The binder covers one side of an ACT domain-containing protein. The surface consists of a helix bearing a tryptophan and several smaller nonpolar side chains, the edge of the neighbouring sheet, and the loops beside them. A 63-residue minibinder lies across it, using mainly its second strand and first helix.

Target: MTPKIAGLLTATGHQITVRTSSGGMRVAAIWQVLMPVARDIECVRIVTNSERGFEDMTISFSETIPGSLNAVLRQFEKMTWVATAQLC

Starting binder: MVRLTIYSEPEEYRVTLPRSFLPAFKRSYRERYGEVFDNEDGTFYVVREDGRVVELVEIEPLD

A model of the two together, with the target as the first chain:
């Protein structure tokens, strides 16, 4: 389970997708994690898939963001209500 | 900068954002919960589709 795929496939991405089960998304907590990089956010989109039972928030960042988004990703991964977090 | 205090019982969150991001923050709430309801005192809240209030947000300028 520790393949390099997760980090390598999305190393140059400028979007983070946070997926939760239906009803599990805590929008306030996501914004709290985003505070240090908020000025680099270009777009936020939320998609609900009630048929498959999940909700996604996709945060798009400026290509000029100076730092790594890995720290942000790790913060999302720590949250028990987050099913997956992906850097694309 | 503004400070957002979000009451999501039993939790309370505090988020500081540039004022220019308030529309994006509020839109994310509208996208997640459908409709955002503004109170006269500057707070806003959201409800689930079943009508239950799930979060109350206070907005405080940081000058």
């Amino acid at each position: 389970m520790t393949p390099k795929i997760a980090g390598l496939l999305t190393a140059t991405g400028h979007q983070i997708t946070v997926r939760t089960s239906s009803g599990g998304m805590r929008v306030a907590a996501i914004w709290q994690v985003l505070m240090p990089v908020a000025r680099d956010i270009e777009c936020v989109r939320i998609v609900t898939n009630s048929e498959r039972g999940f909700e996604d928030m996709t945060i798009s960042f400026s290509e000029t963001i100076p730092g790594s988004l890995n720290a942000v990703l790790r913060q999302f991964e720590k949250m028990t209500w987050v099913a997956t977090a992906q850097l694309c | 900068m503004v400070r957002l205090t979000i009451y999501s019982e039993p939790e309370e969150y505090r988020v500081t954002l540039p004022r220019s991001f308030l529309p994006a923050f509020k839109r994310s709430y509208r996208e997640r919960y459908g409709e955002v309801f503004d109170n006269e005192d500057g707070t806003f809240y959201v409800v689930r589709e079943d009508g239950r209030v799930v979060e109350l947000v206070e907005i405080e300028p940081l000058d």

All structures and outcomes here are computed, and none has been confirmed by experiment. Each step mutates the current lead, initially the starting binder, and is compared with it.

## Step 1: Y13R/E31R

Binder Y13, on strand 2, rests against target A28 and A29, while binder E31, on helix 1, contacts target I46 and hydrogen-bonds to its backbone. Upon Y13R/E31R, the complex is predicted to form far less readily, and the pair is dropped. No reliable pose emerges. Losing the aromatic cover over the alanines could be responsible, as could putting a positive charge near target R45.

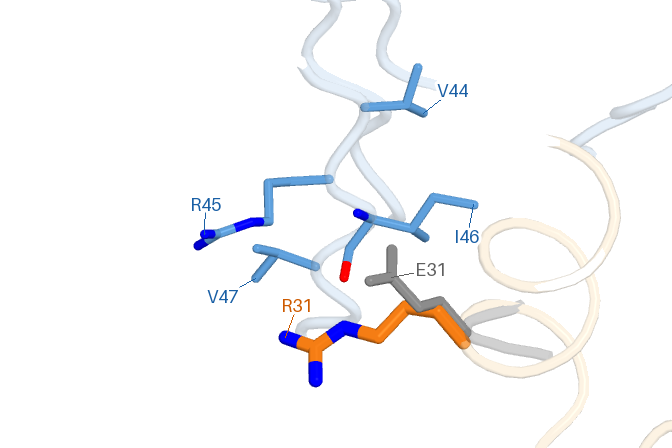
E31R laid onto the earlier design's pose near target V44, R45, I46 and V47, with the old side chain gray, the new one orange and target residues blue. These views use one predicted model apiece and draw its polar contacts as dashes; the text follows the consensus of the predictions, so the two can differ.

## Step 2: A24I

Binder A24, on helix 1, only grazes target W31. A24I is expected to strengthen the complex, and it becomes the current lead. The isoleucine packs against both W31 and V44 of the target, probably filling nonpolar space between helix and sheet that a methyl group leaves empty.

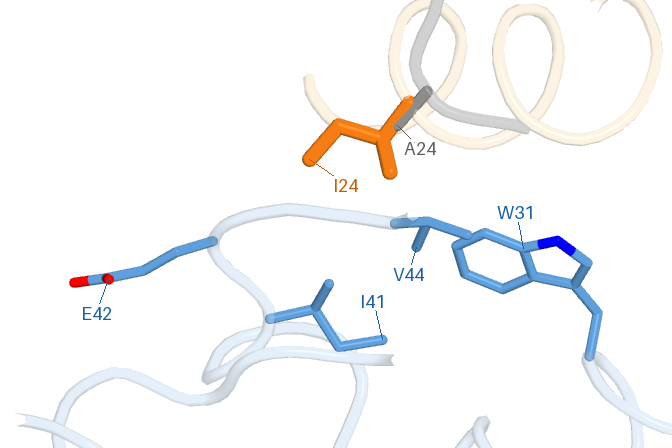
A24I with target W31, I41, E42 and V44.

## Step 3: L17I

Binder L17, on strand 2, lies against target W31. The L17I variant is predicted to bind worse and is set aside. Isoleucine still touches W31, so the contacts offer no explanation, though its earlier branch point may fit these surroundings less well.

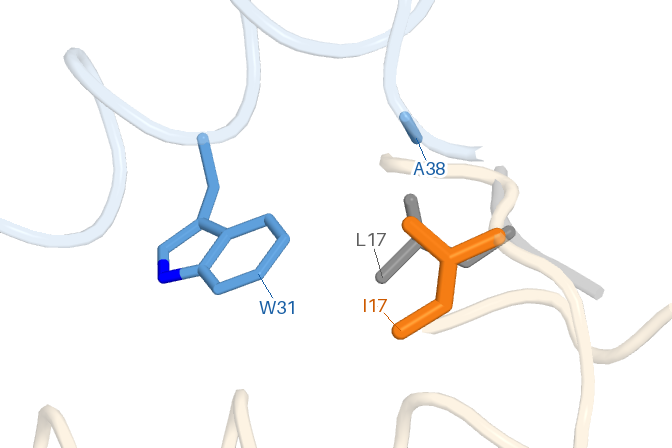
L17I with target W31 and A38.

## Step 4: L17I/T43S

The same mutation of the leucine on target W31 now comes with one at binder T43, a strand 4 residue with no lasting target contact. The computed outcome of L17I/T43S is a less stable complex, so the lead stands. I17 keeps W31, S43 stays clear of the target, and binder Y13 picks up target Q32. The result resembles L17I alone, with no sign that serine compensates.

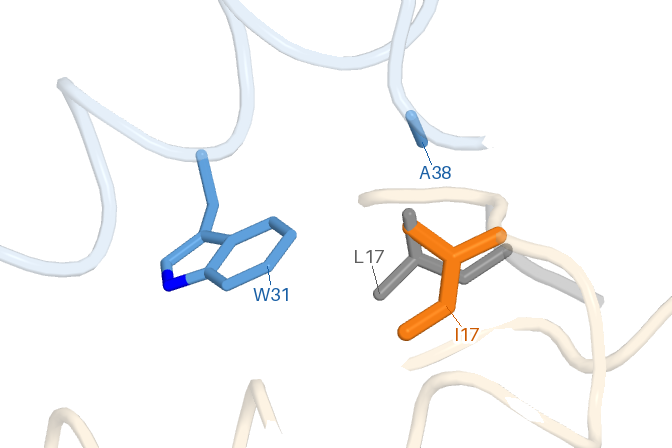
L17I, from the double mutant, with target W31 and A38.

## Step 5: E55V

The binder's E55, on strand 5, just brushes target A28. If E55V is made, binding is likely to be much poorer, and it is not kept. Valine makes no persistent target contact, while binder Y29 gains a hydrogen bond to the backbone of target A28. These small changes do not account for so large a loss.

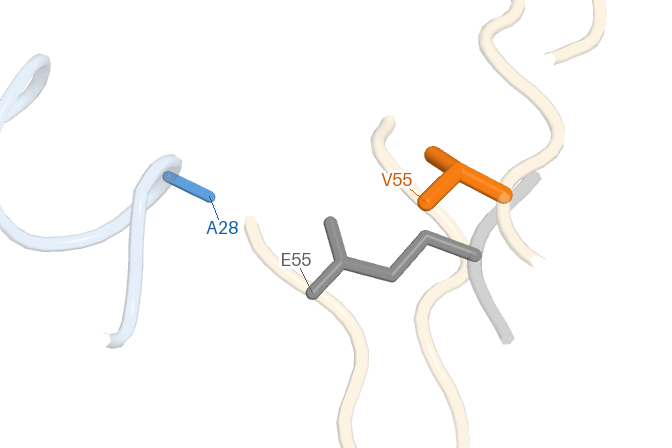
Binder E55V with target A28.

## Step 6: E11L/Y13N

On strand 2, binder E11 forms a salt bridge with target R26, and Y13 covers target A28 and A29. Upon E11L/Y13N, the modelled complex forms much less readily, and both are discarded. L11 hardly reaches R26. N13 retains A28 and adds packing and a hydrogen bond with target Q32, but loses A29. The new bond apparently cannot repay the loss of a charge pair and a ring, whose separate costs are unknown.

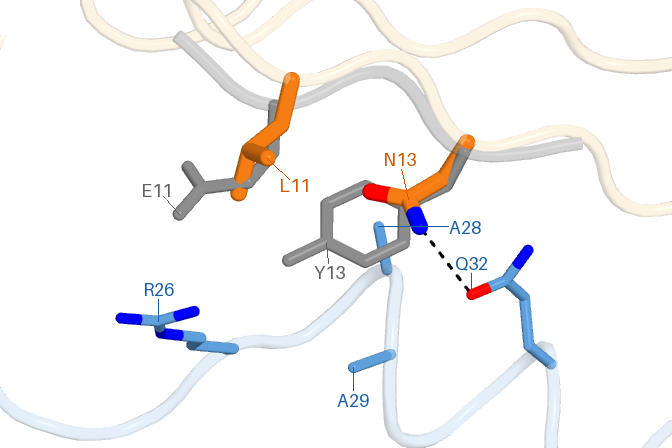
E11L/Y13N with target R26, A28, A29 and Q32.

## Step 7: F21Y

In the current lead, binder F21 on helix 1 sits against target A38, R39 and I41, where the target helix ends. F21Y is expected to leave the complex essentially unchanged and is not adopted. Tyrosine keeps that packing and hydrogen-bonds to the backbone of all three residues. These bonds may only repay the cost of taking the polar groups out of water.

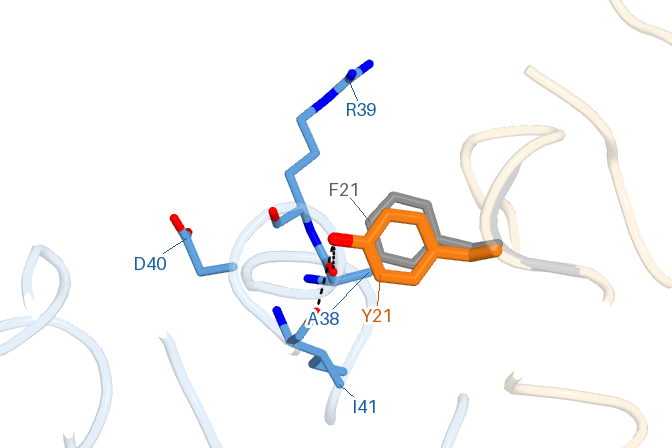
F21Y with target A38, R39, D40 and I41.

## Step 8: E55W

We return to binder E55 and its faint contact with target A28. The E55W variant is predicted to bind far worse, so the glutamate stays. The model finds no dependable pose. Since both a small and a large hydrophobic replacement fare badly, the acid may matter for the binder's own structure or charge balance, which its target contacts would not reveal.

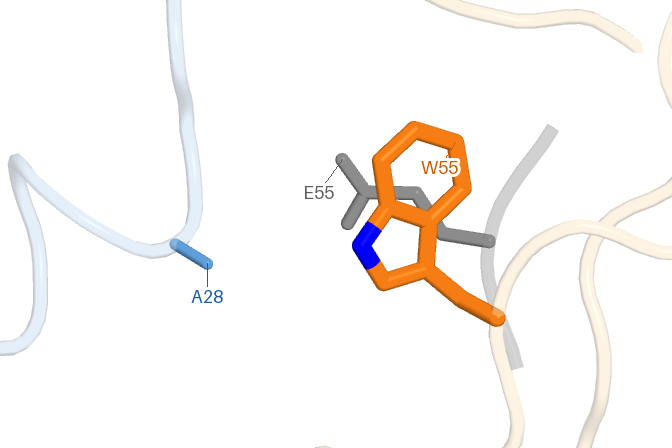
Binder E55W with target A28.

## Step 9: Y29F/R32Q

Both positions lie on helix 1. Binder Y29 leans on target V27, and binder R32 runs along target M25, V27 and I46 while forming a salt bridge with the target's E55. The predicted outcome of Y29F/R32Q is a greatly destabilized complex, and the pair is rejected. There is no trustworthy pose to inspect. Losing the salt bridge is a plausible cause, but the tyrosine hydroxyl disappears at the same time.

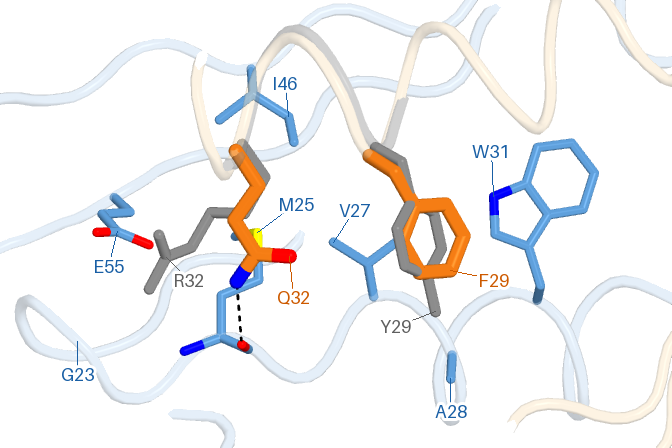
Y29F/R32Q with target residues including M25, V27, I46 and E55.

## Step 10: R27K/Y29H

Binder R27, on helix 1, sits close to the like charge of target R45, and Y29 contacts target V27. With R27K/Y29H, binding is likely to be far poorer, and the lead is unchanged. K27 has no stable contact with the target, and H29 still meets V27. The smaller, more polar ring may cover the valine less well, although the pair cannot establish that.

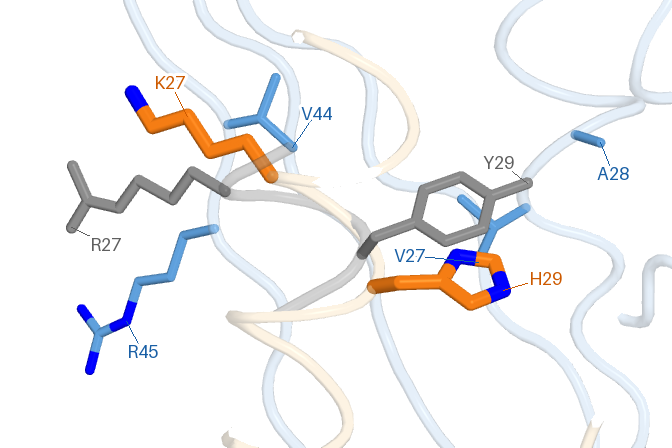
R27K/Y29H with target V27, A28, V44 and R45.

## Step 11: T16V/S28I

Binder T16, on strand 2, lightly touches target M35, while binder S28, on helix 1, hydrogen-bonds to target W31. Upon T16V/S28I, the complex is predicted to form far less readily, and neither is kept. No convincing pose remains. I suspect position 28, where isoleucine removes a hydrogen bond and adds bulk beside the tryptophan, but neither mutation is tested alone.

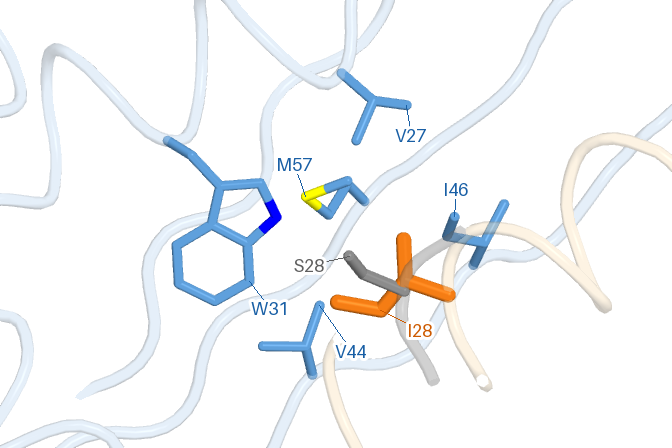
S28I with target V27, W31, V44, I46 and M57.

## Step 12: F21T

Here binder F21 is replaced again, giving up the ring that lies on target A38, R39 and I41. F21T is expected to strengthen the complex and joins A24I in the current lead. Threonine contacts target W31 and hydrogen-bonds to the A38 backbone, while binder I24 now also reaches target I41, E42 and C43. Tyrosine's backbone bonds brought no gain, so the likelier benefit is that a smaller residue lets the helix settle against the sheet edge.

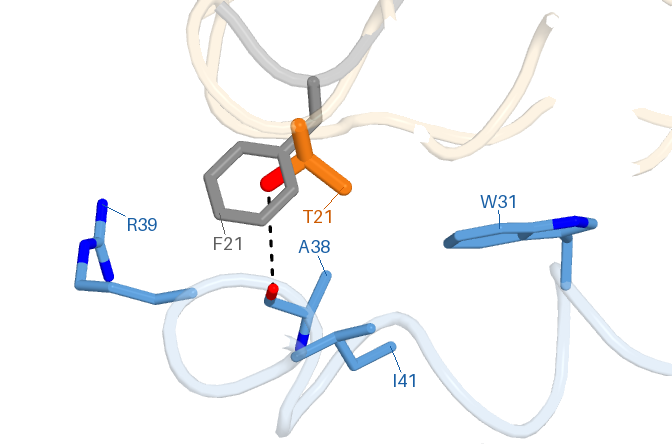
F21T with target W31, A38, R39 and I41.

## Step 13: E11P/P18G

Binder E11 now only skims target R26, and binder P18, in the loop before helix 1, rests on target R39. The E11P/P18G variant is predicted to bind worse and is dropped. Neither new residue holds a target contact, though binder Y13 gains target Q32. Glycine may loosen the loop as well as losing R39, and proline may disturb the strand.

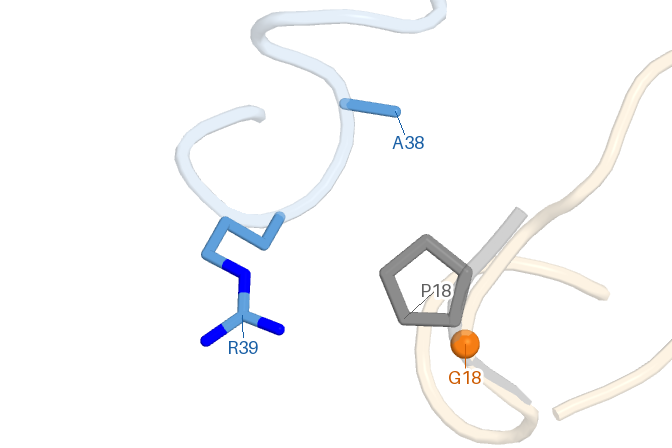
P18G with target A38 and R39.

## Step 14: R27K

This time binder R27, still near target R45, is mutated alone. R27K leaves the computed stability of the complex about where it was, so arginine stays. Lysine hydrogen-bonds to the backbone of target V44, while binder S28 loses its packing on that residue, perhaps an even trade. This points to Y29H as the main problem in step 10, although the lead has changed since then.

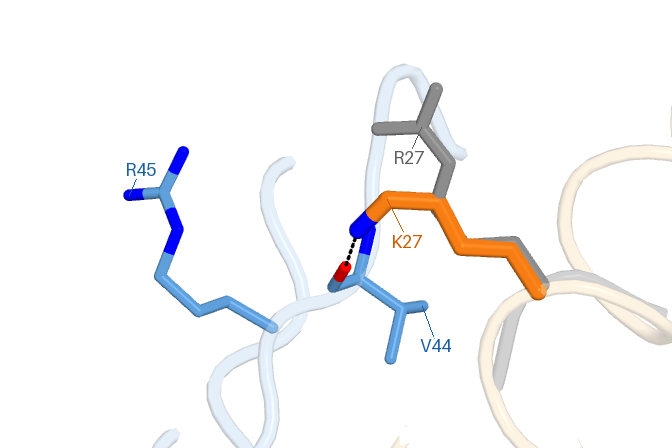
R27K with target V44 and R45.

## Step 15: D63N

D63 is the binder's last residue and has no regular contact with the target. If D63N is made, binding is likely to be comparable, and it is not carried forward. Asparagine makes no contact either, so removing this distant charge seems to matter little.

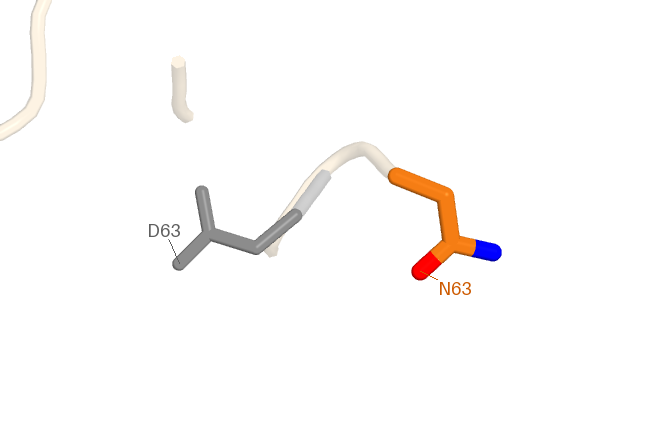
D63N, with no target residue close enough to draw.

## Step 16: R32K

Binder R32 currently lies along target V27 and I46 and pairs with the target's E55. Upon R32K, the modelled complex forms about as readily, and the lead keeps arginine. Lysine loses I46 but preserves the V27 contact and the salt bridge. A positive charge on a long side chain appears to be enough, consistent with the suspicion about glutamine in step 9.

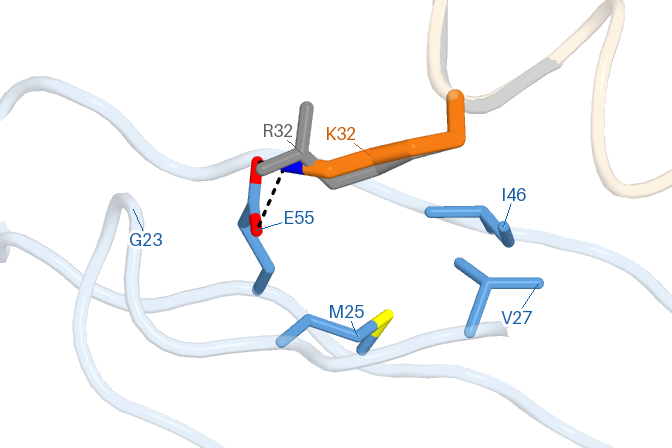
R32K with target G23, M25, V27, I46 and E55.

## Step 17: L17I/S20R

Binder L17 still contacts target W31, and binder S20, on helix 1, has no sustained contact. L17I/S20R is expected to strengthen the complex, and both enter the current lead. I17 touches target A38 as well as W31, binder P18 gains A38, and binder Y13 gains target Q32. R20 shows no steady contact in this model.

L17I was unfavourable in steps 3 and 4, when position 21 was phenylalanine. Threonine there may make room for it, or S20R may supply the gain; no variant separates the two explanations.

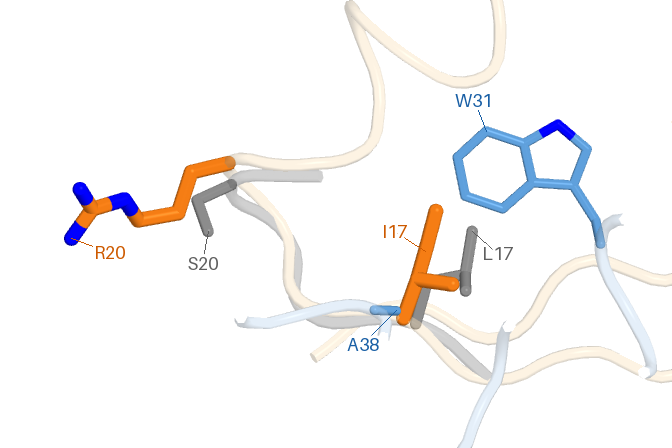
L17I/S20R with target W31 and A38.

## Step 18: R48A

Binder R48 sits in a loop without a lasting target contact. The R48A variant is predicted to bind better and becomes the current lead. Alanine does not touch the target either, so the contacts leave this unexplained. An effect on the loop's shape or the binder's net charge is possible.

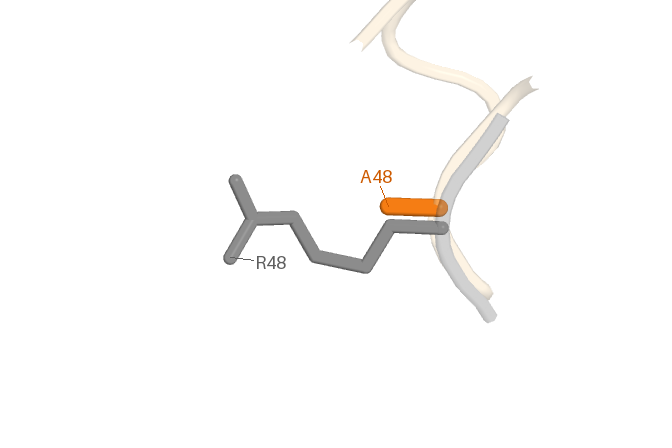
R48A, with no target residue near enough to draw.

## Step 19: V15M

Binder V15, on strand 2, lies against target W31, Q32 and M35. The predicted outcome of V15M is a complex of similar stability, so valine stays. Methionine keeps all three partners, while binder T21 gains packing on target A38 and binder I17 loses W31. The longer side chain seems to redistribute the packing without improving it.

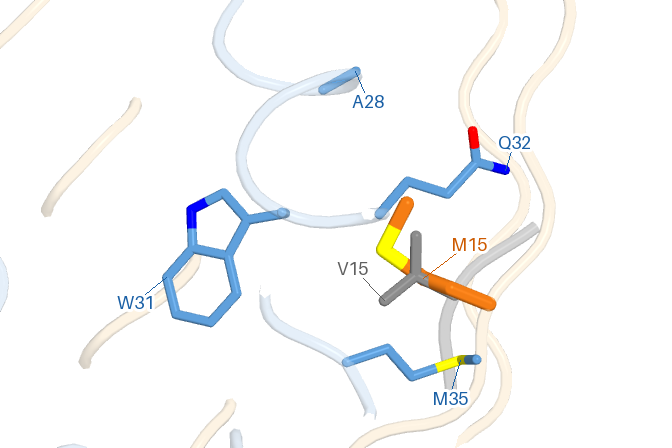
V15M with target A28, W31, Q32 and M35.

## The final design and what the target wants

The best design is the lead from step 18, carrying L17I/S20R/F21T/A24I/R48A. It is predicted to bind far better than the starting binder, and its interface is modelled with confidence.

Final binder: MVRLTIYSEPEEYRVTIPRRTLPIFKRSYRERYGEVFDNEDGTFYVVAEDGRVVELVEIEPLD

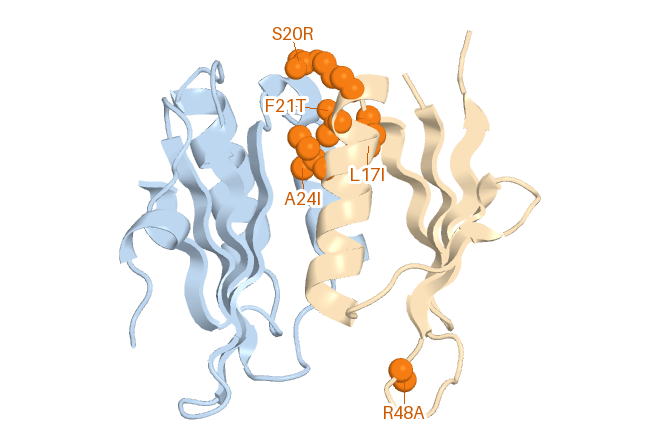
The whole final complex, with the target pale blue, the binder pale orange and side chains that differ from the start as orange spheres.

The predictions favor a mostly nonpolar enclosure around target W31, built from binder V15, I17, T21, I24 and F25, with S28 supplying a hydrogen bond. The clearest lessons are a branched hydrophobic residue at 24, spanning W31 and the sheet edge, and a small residue at 21, where threonine also bonds to the backbone of target A38. Position 15 accepts valine or methionine, whereas isoleucine at 17 is favored only in the company of R20 and T21.

Around this core, the models favor keeping binder I6 and Y13 over target A28, binder Y29 on target V27, and binder E31 bonded to the backbone of target I46. Binder P18 lies on target A38 and R39, and in the final model R20 also contacts R39 and bonds to its backbone. Binder position 32 suits arginine or lysine, paired with the target's E55.

The predictions argue against hydrophobic replacements for the binder's own E55. With less certainty, because the mutations came in pairs, they also argue against replacing either interface tyrosine, enlarging S28, making P18 a glycine, reversing the charge at 31 or removing it at 32.